A single aspartate supplies the only negative charge in a largely polar patch of strands and loops on the phage head-tail adaptor from a Phycisphaerales bacterium. This patch is the site for a nanobody, numbered here sequentially along its chain. Every complex is modeled, and every binding outcome is a prediction from those models, not a measurement.

Target: MRAGKLRHRIELQSVGRAKADDGQSIETFTTYATVWADIKPMRGAEAIEAQQQSGQNWFKITVRYNASINIKDRIAFKSRVFEVNYALDFEERKIFQELTCTEIV

Starting nanobody: QVQLQESGGGLVQPGGSLRLSCAASGSTSSILYMGWYRQPPGKQREWVATIDNDGKTNYADSVKGRFAISRDNAKNTVYLQMNDLKPEDTAVYYCNARISSLLSWGQGTQVTVSS

Predicted starting complex, target first:
Amino acid sequence: MRAGKLRHRIELQSVGRAKADDGQSIETFTTYATVWADIKPMRGAEAIEAQQQSGQNWFKITVRYNASINIKDRIAFKSRVFEVNYALDFEERKIFQELTCTEIV
Amino acid sequence: QVQLQESGGGLVQPGGSLRLSCAASGSTSSILYMGWYRQPPGKQREWVATIDNDGKTNYADSVKGRFAISRDNAKNTVYLQMNDLKPEDTAVYYCNARISSLLSWGQGTQVTVSS
């Protein structure tokens, strides 16, 4: 992956839980980085299998390697929100990282 | 568990500088990153800067070029050098640390930029 293909500005967010005033547990989101990314819908047989298993739309989001990214982190892009389900560091080189994400609608 | 203590806040004139410190204690070897956030009067808390274990830094656009985050690994302390301060930088500044899926927050330190 070449850096020039990372064209979209995204926010990386950690997810926490807090108590609302009524005592209910609510999710909170805390930005910890803004980075450049490539965002692609999953395609082909892989996309069909993922859709059938989850009923959600799946995306591959590529960023420069970031040791802070965890599974279940959230990605914000414009008005769209994604959840990180898996992270792959190509050849363990710590240069680029492919995040397998679902879009939250 | 990690406990965080901020210090270094105060009153400063526009154009001035301050250096905030955040000392971490407890189970510090598991920290993934530490960051600074601020809450201006009457507004929601907003991200300022983050530094990870590799020493990589990230900044909000509003502070790029004026603020610098750094870390002293021996002291488990993260610093925020704030230069060219403006009235809109007035806020309570909070430090946090991330361990796995959990965030720990400090109590905050007040920064006031005023003539």

That aspartate, Asp73, forms a salt bridge with the nanobody's Arg98, while framework residues Tyr37, Trp47 and Trp105 lie along the target strand from Thr30 to Thr34. Each step changes the current lead, initially this starting design, and is compared with it.

The first step is Asn58Leu/Ser100Phe. In CDR2, Asn58 rests on the target's Ala33 and hydrogen-bonds to its Thr34 backbone; in CDR3, the Ser100 backbone bonds to the target's Asn70. The variant is predicted to bind far worse, and no reliable pose emerges. Greasy side chains may suit these polar surroundings poorly.

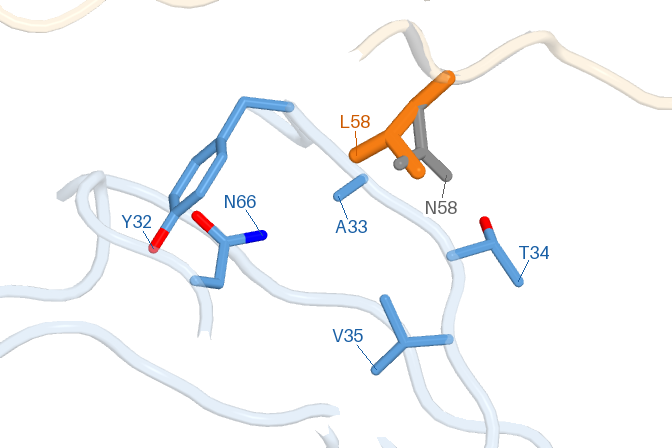
Asn58Leu overlaid on the earlier pose near target Ala33 and Thr34, with the old side chain gray, the new one orange and target residues blue. Each close-up shows one of several predicted models, with close polar atoms joined by dashes; the description keeps to bonds found in a majority of the models.

Next comes Leu32Pro/Tyr33Leu/Arg98Gly. In CDR1, Leu32 grazes the target's Ser68 and Asn70, while Tyr33 bonds to its Ser14 and packs against its Tyr32 and Ser68. Arg98 touches Ser14 besides pairing with Asp73. A much weaker binder is expected. The model cannot place it confidently, plausibly because the ring and the charge disappear together.

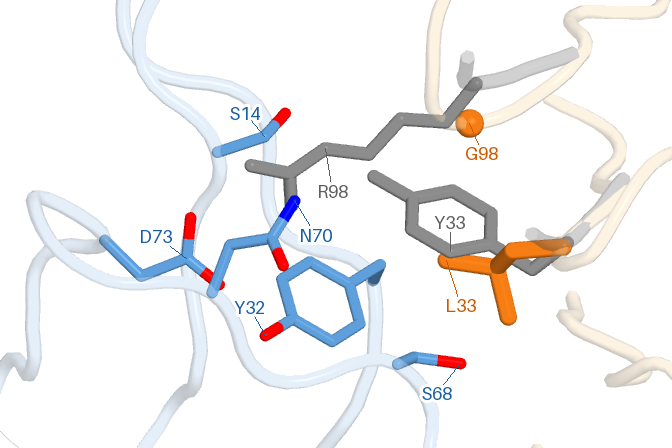
Tyr33Leu and Arg98Gly overlaid on the earlier pose, with target Ser14, Tyr32 and Asp73.

Thr50His/Arg98Leu replaces the same arginine and a CDR2 threonine that packs on the target's Tyr32 and bonds to its backbone. This is a far poorer predicted binder, with no settled pose. Leucine cannot pair with Asp73, and histidine may crowd the strand.

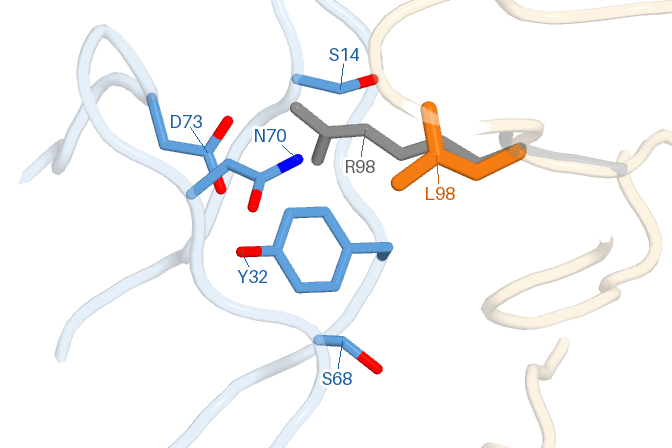
Arg98Leu overlaid on the earlier pose beside target Ser14 and Asp73.

Step four, Tyr33His/Lys56Glu/Leu103Val, alters the CDR1 ring, a CDR2 lysine bonded to the target's Tyr65 backbone, and a CDR3 leucine resting on its Thr30. The result is predicted to bind worse. His33 keeps the packing and bonds to Ser68 instead of Ser14, but Glu56 makes no lasting contact and Val103 only brushes Ser14 and Val15. Asn58 also loses its bond to Thr34, so the losses probably add up.

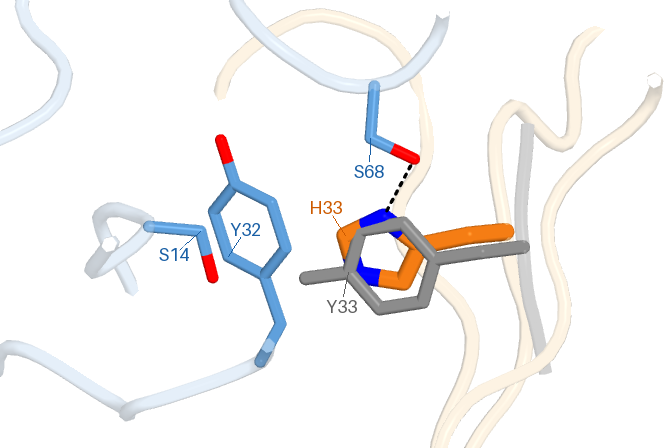
Tyr33His among target Ser14, Tyr32 and Ser68.

Tyr33His/Arg98Lys/Leu103Val repeats two of those changes and swaps the Asp73 partner for another base. Predicted binding is about level with the lead, which stays. Lys98 keeps the salt bridge and adds hydrogen bonds to Ser14 and the Ser68 backbone, perhaps offsetting lost contacts with the target's Thr34 and Asn70.

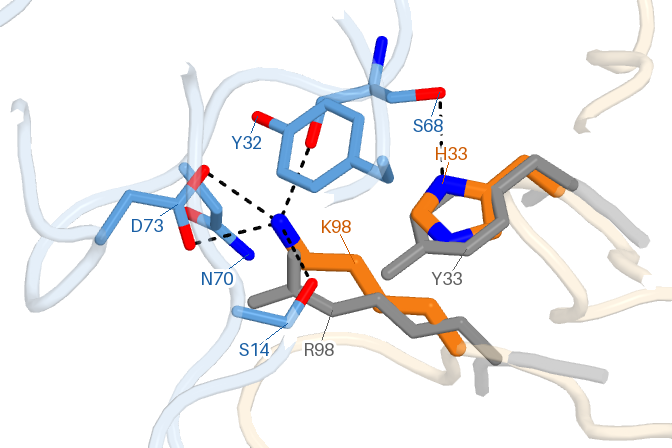
Arg98Lys and Tyr33His with target Ser14, Ser68 and Asp73.

Step six, Tyr33His/Asp52Thr/Arg98Lys, leaves Leu103 alone and instead changes a CDR2 aspartate that skims the target's Asn66 and Ser68. It is expected to be a much stronger binder, and all three changes enter the current lead. His33 and Lys98 bond as in step five, Leu32 settles on Ser68, and Leu103 moves from Thr30 onto Ser14 and Val15. Thr52 still makes only glancing contact. The advantage over step five could come from keeping leucine, shedding the aspartate's charge, or both.

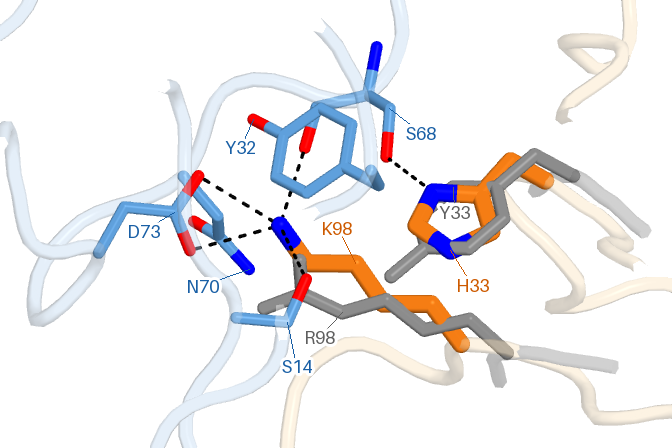
Arg98Lys and Tyr33His amid target Ser14, Tyr32, Ser68 and Asp73.

Thr50Tyr/Lys98Ser changes the threonine against the target's Tyr32 and the lysine linking Ser14, Ser68 and Asp73. The pair is predicted to bind much worse and yields no dependable pose. Serine is short and uncharged, and tyrosine may be too bulky beside the strand.

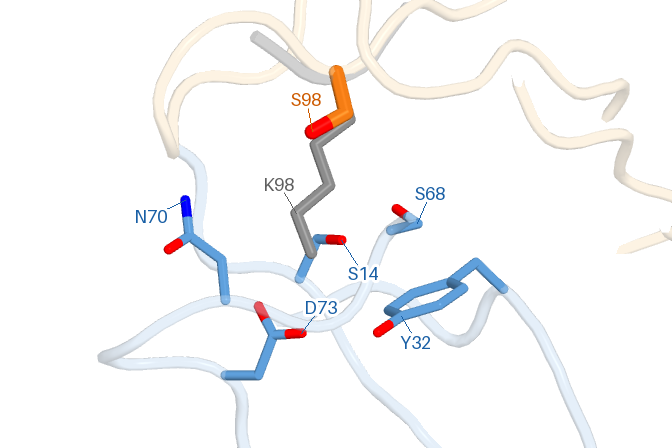
Lys98Ser overlaid on the earlier pose near target Ser14, Ser68 and Asp73.

In Lys56Ser/Lys98Arg, arginine returns opposite Asp73, and Lys56, now only brushing the target's Tyr65 and Asn66, becomes serine. This makes a poorer predicted binder. Ser56 has no steady partner. Arg98 keeps the salt bridge and the Ser68 backbone bond but loses Ser14, and Leu103 slips back to Thr30, suggesting that lysine's compact tip fits better.

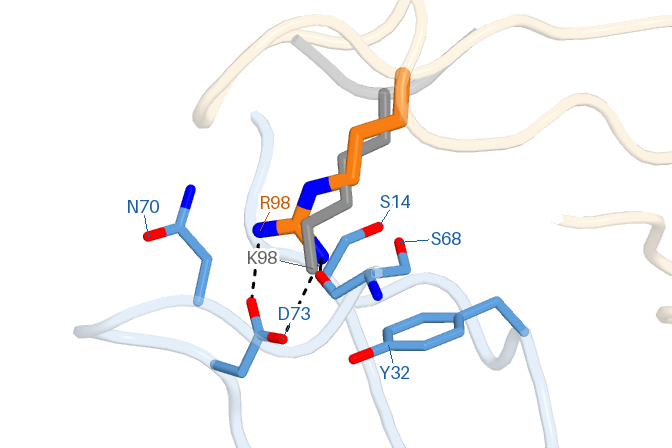
Lys98Arg beside target Ser14, Ser68 and Asp73.

Step nine is His33Tyr/Asn53Ser/Lys98Trp. His33 lies against the target's Tyr32 and Ser68, CDR2's Asn53 grazes its Ala67, and Lys98 holds Asp73. A far weaker binder is expected, and its placement is uncertain. Tyrosine has been accommodated before, so suspicion falls mainly on the large, uncharged tryptophan.

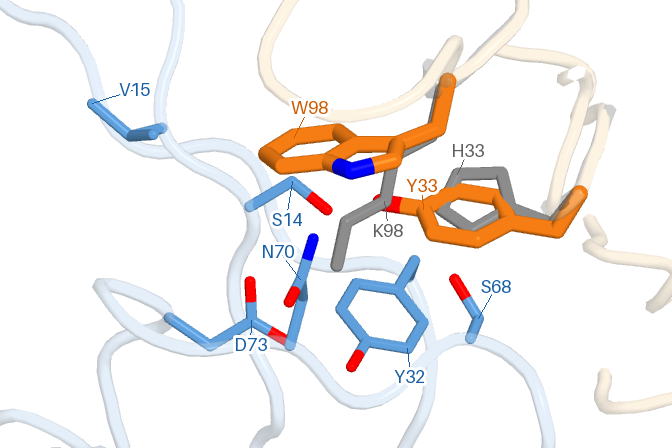
Lys98Trp and His33Tyr overlaid on the earlier pose, with target Ser14, Tyr32 and Asp73.

Leu32Ile/Leu103Phe changes two leucines, the first on the target's Ser68 and the second on its Ser14 and Val15. The variant is predicted to bind far worse. The nanobody shifts: Phe103 spreads over Ser14, Val15, Gly16 and Thr30, and new bonds reach the target's Arg17 and Arg9, but Ile32 and His33 lose their contacts. Gains elsewhere apparently cannot replace CDR1's grip.

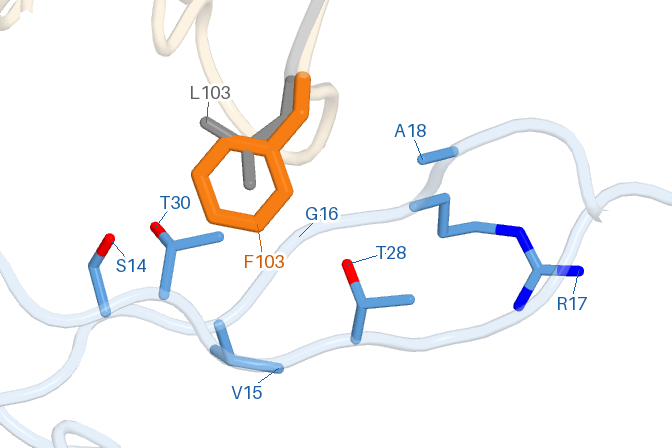
Leu103Phe near target Ser14, Val15, Gly16 and Thr30, with the old binder overlaid on the new pose.

His33Thr/Lys98Gln alters both side chains that hydrogen-bond to the target's Ser68. It is a much poorer predicted binder, lacking a credible pose. Both replacements are polar, but polarity probably cannot substitute for a ring against Tyr32 and a charge against Asp73.

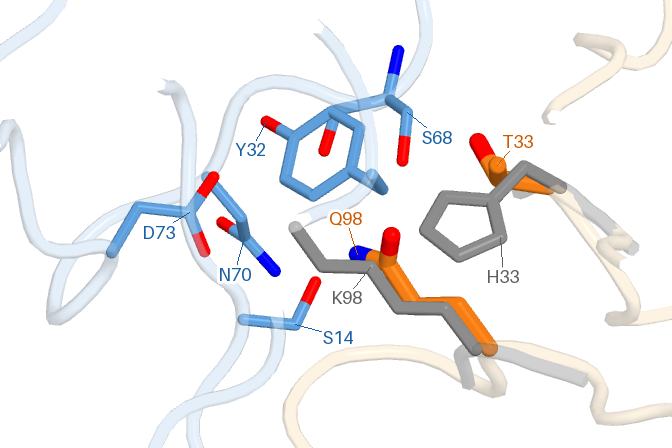
Lys98Gln and His33Thr overlaid on the earlier pose by target Tyr32, Ser68 and Asp73.

Step twelve is Thr52Asn/Asn58Asp/Asn96Tyr. Thr52 skims the target's Asn66 and Ser68, Asn58 rests on its Ala33, and CDR3's Asn96 grazes its Thr30. The design is expected to be a far weaker binder, and no trustworthy pose appears. Such light contacts do not explain the drop.

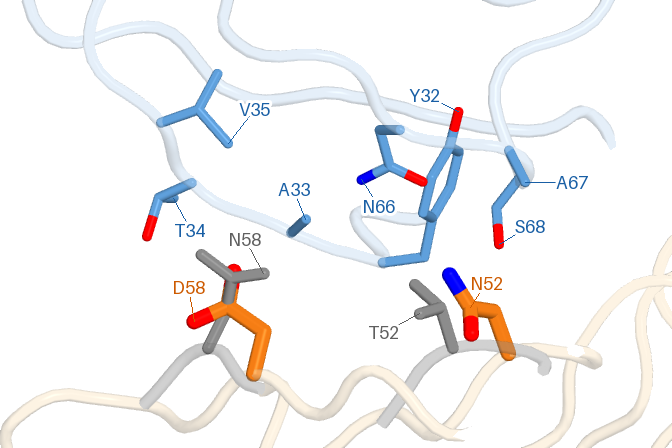
Asn58Asp and Thr52Asn with target Ala33, Thr34, Asn66 and Ser68.

His33Tyr/Lys98Arg/Leu102Arg restores the original residues facing the target's Tyr32 and Asp73 and changes a CDR3 leucine with no steady contact. It is predicted to bind worse. Arg102 finds no partner, and although the salt bridge survives, Tyr33 and Arg98 make no bonds to Ser68. Those missing bonds, with Leu103 leaving Ser14 and Val15, likely outweigh renewed contact with Thr34.

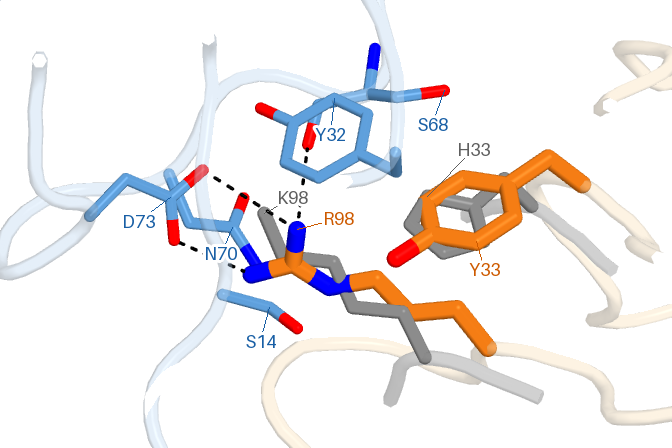
Lys98Arg and His33Tyr among target Ser14, Tyr32, Ser68 and Asp73.

His33Asn/Thr50Ile replaces two residues that pack on the target's Tyr32. The outcome is a far poorer predicted binder that the model cannot dock with confidence. Asparagine lacks the ring, and isoleucine lacks the hydroxyl presumably needed to bond to the strand.

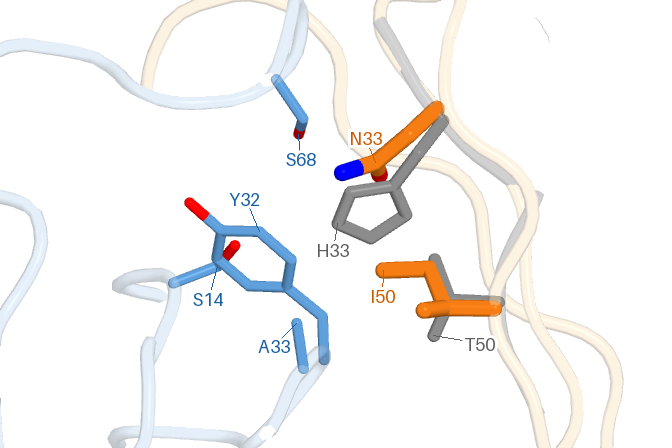
His33Asn and Thr50Ile overlaid on the earlier pose near target Tyr32 and Ser68.

His33Tyr/Lys98Arg/Ile99Ser again reverts the two residues bonded to the target's Ser68, this time alongside a CDR3 isoleucine with no regular target contact. A much weaker binder is expected. Tyr33 and Arg98 resume their starting contacts, Leu103 leaves Ser14 and Val15, and Ser99 finds no partner. The contacts do not explain why the drop exceeds step thirteen's; Ile99 may support the loop's shape.

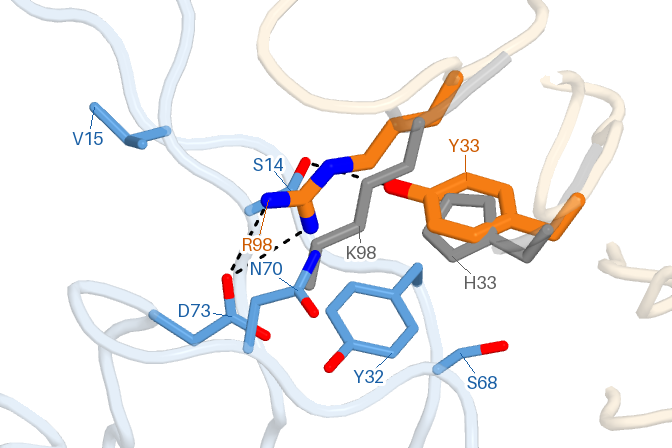
Lys98Arg and His33Tyr with target Ser14, Val15, Ser68 and Asp73.

In Lys56Glu/Asn96Gln, the old lysine brushes the target's Tyr65 and Asn66, and the old asparagine grazes its Thr30. This variant is predicted to bind better, and both changes pass into the lead. Glu56 remains peripheral, while the longer Gln96 reaches Thr30 with a hydrogen bond. That bond is the likelier reason, though neither change is tested alone.

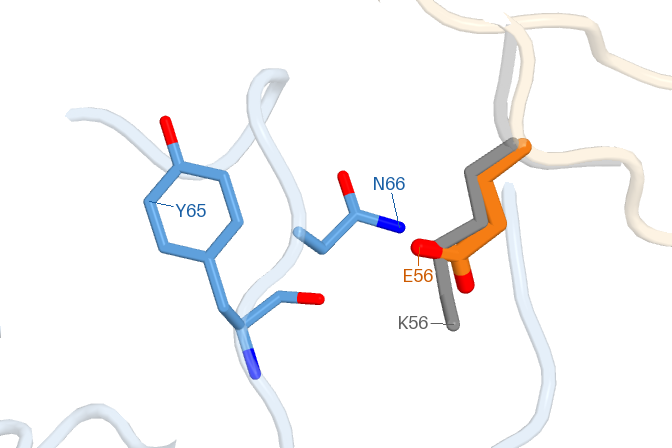
Lys56Glu beside target Tyr65 and Asn66.

The best design overall therefore carries Tyr33His/Asp52Thr/Lys56Glu/Asn96Gln/Arg98Lys. It has a confidently modeled interface and is predicted to bind far better than the starting nanobody.

Final nanobody: QVQLQESGGGLVQPGGSLRLSCAASGSTSSILHMGWYRQPPGKQREWVATITNDGETNYADSVKGRFAISRDNAKNTVYLQMNDLKPEDTAVYYCQAKISSLLSWGQGTQVTVSS

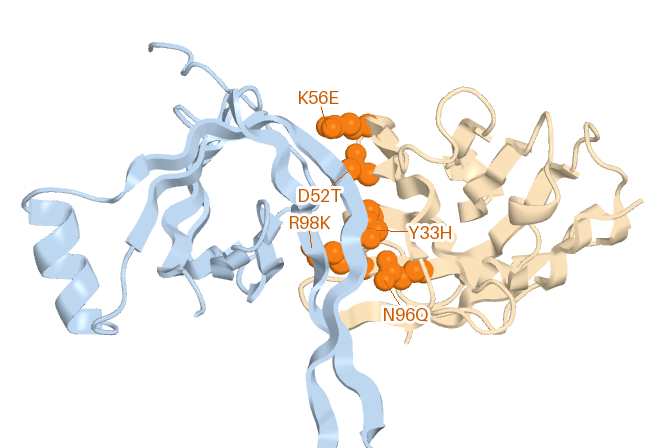
The final complex, with the target pale blue, the nanobody pale orange and the side chains that differ from the start as orange spheres.

For this target, the predictions favor a positive charge at binder position 98, preferably lysine, which pairs with Asp73 while bonding to Ser14 and Ser68. They favor histidine at 33, against the target's Tyr32 and Ser68, and threonine at 50, bonded to the Tyr32 backbone. Leucines at 32 and 103 pack on the Ser68 loop and the Ser14 strand, glutamine at 96 reaches Thr30, and the framework aromatics and Asn58 cover the strand from Thr30 to Ala33.

Since the changes always come in groups, the cautions are inferences. The predictions argue against an uncharged residue at 98, a nonaromatic one at 33, anything larger than threonine at 50, and added bulk that may pull CDR1 away from the target.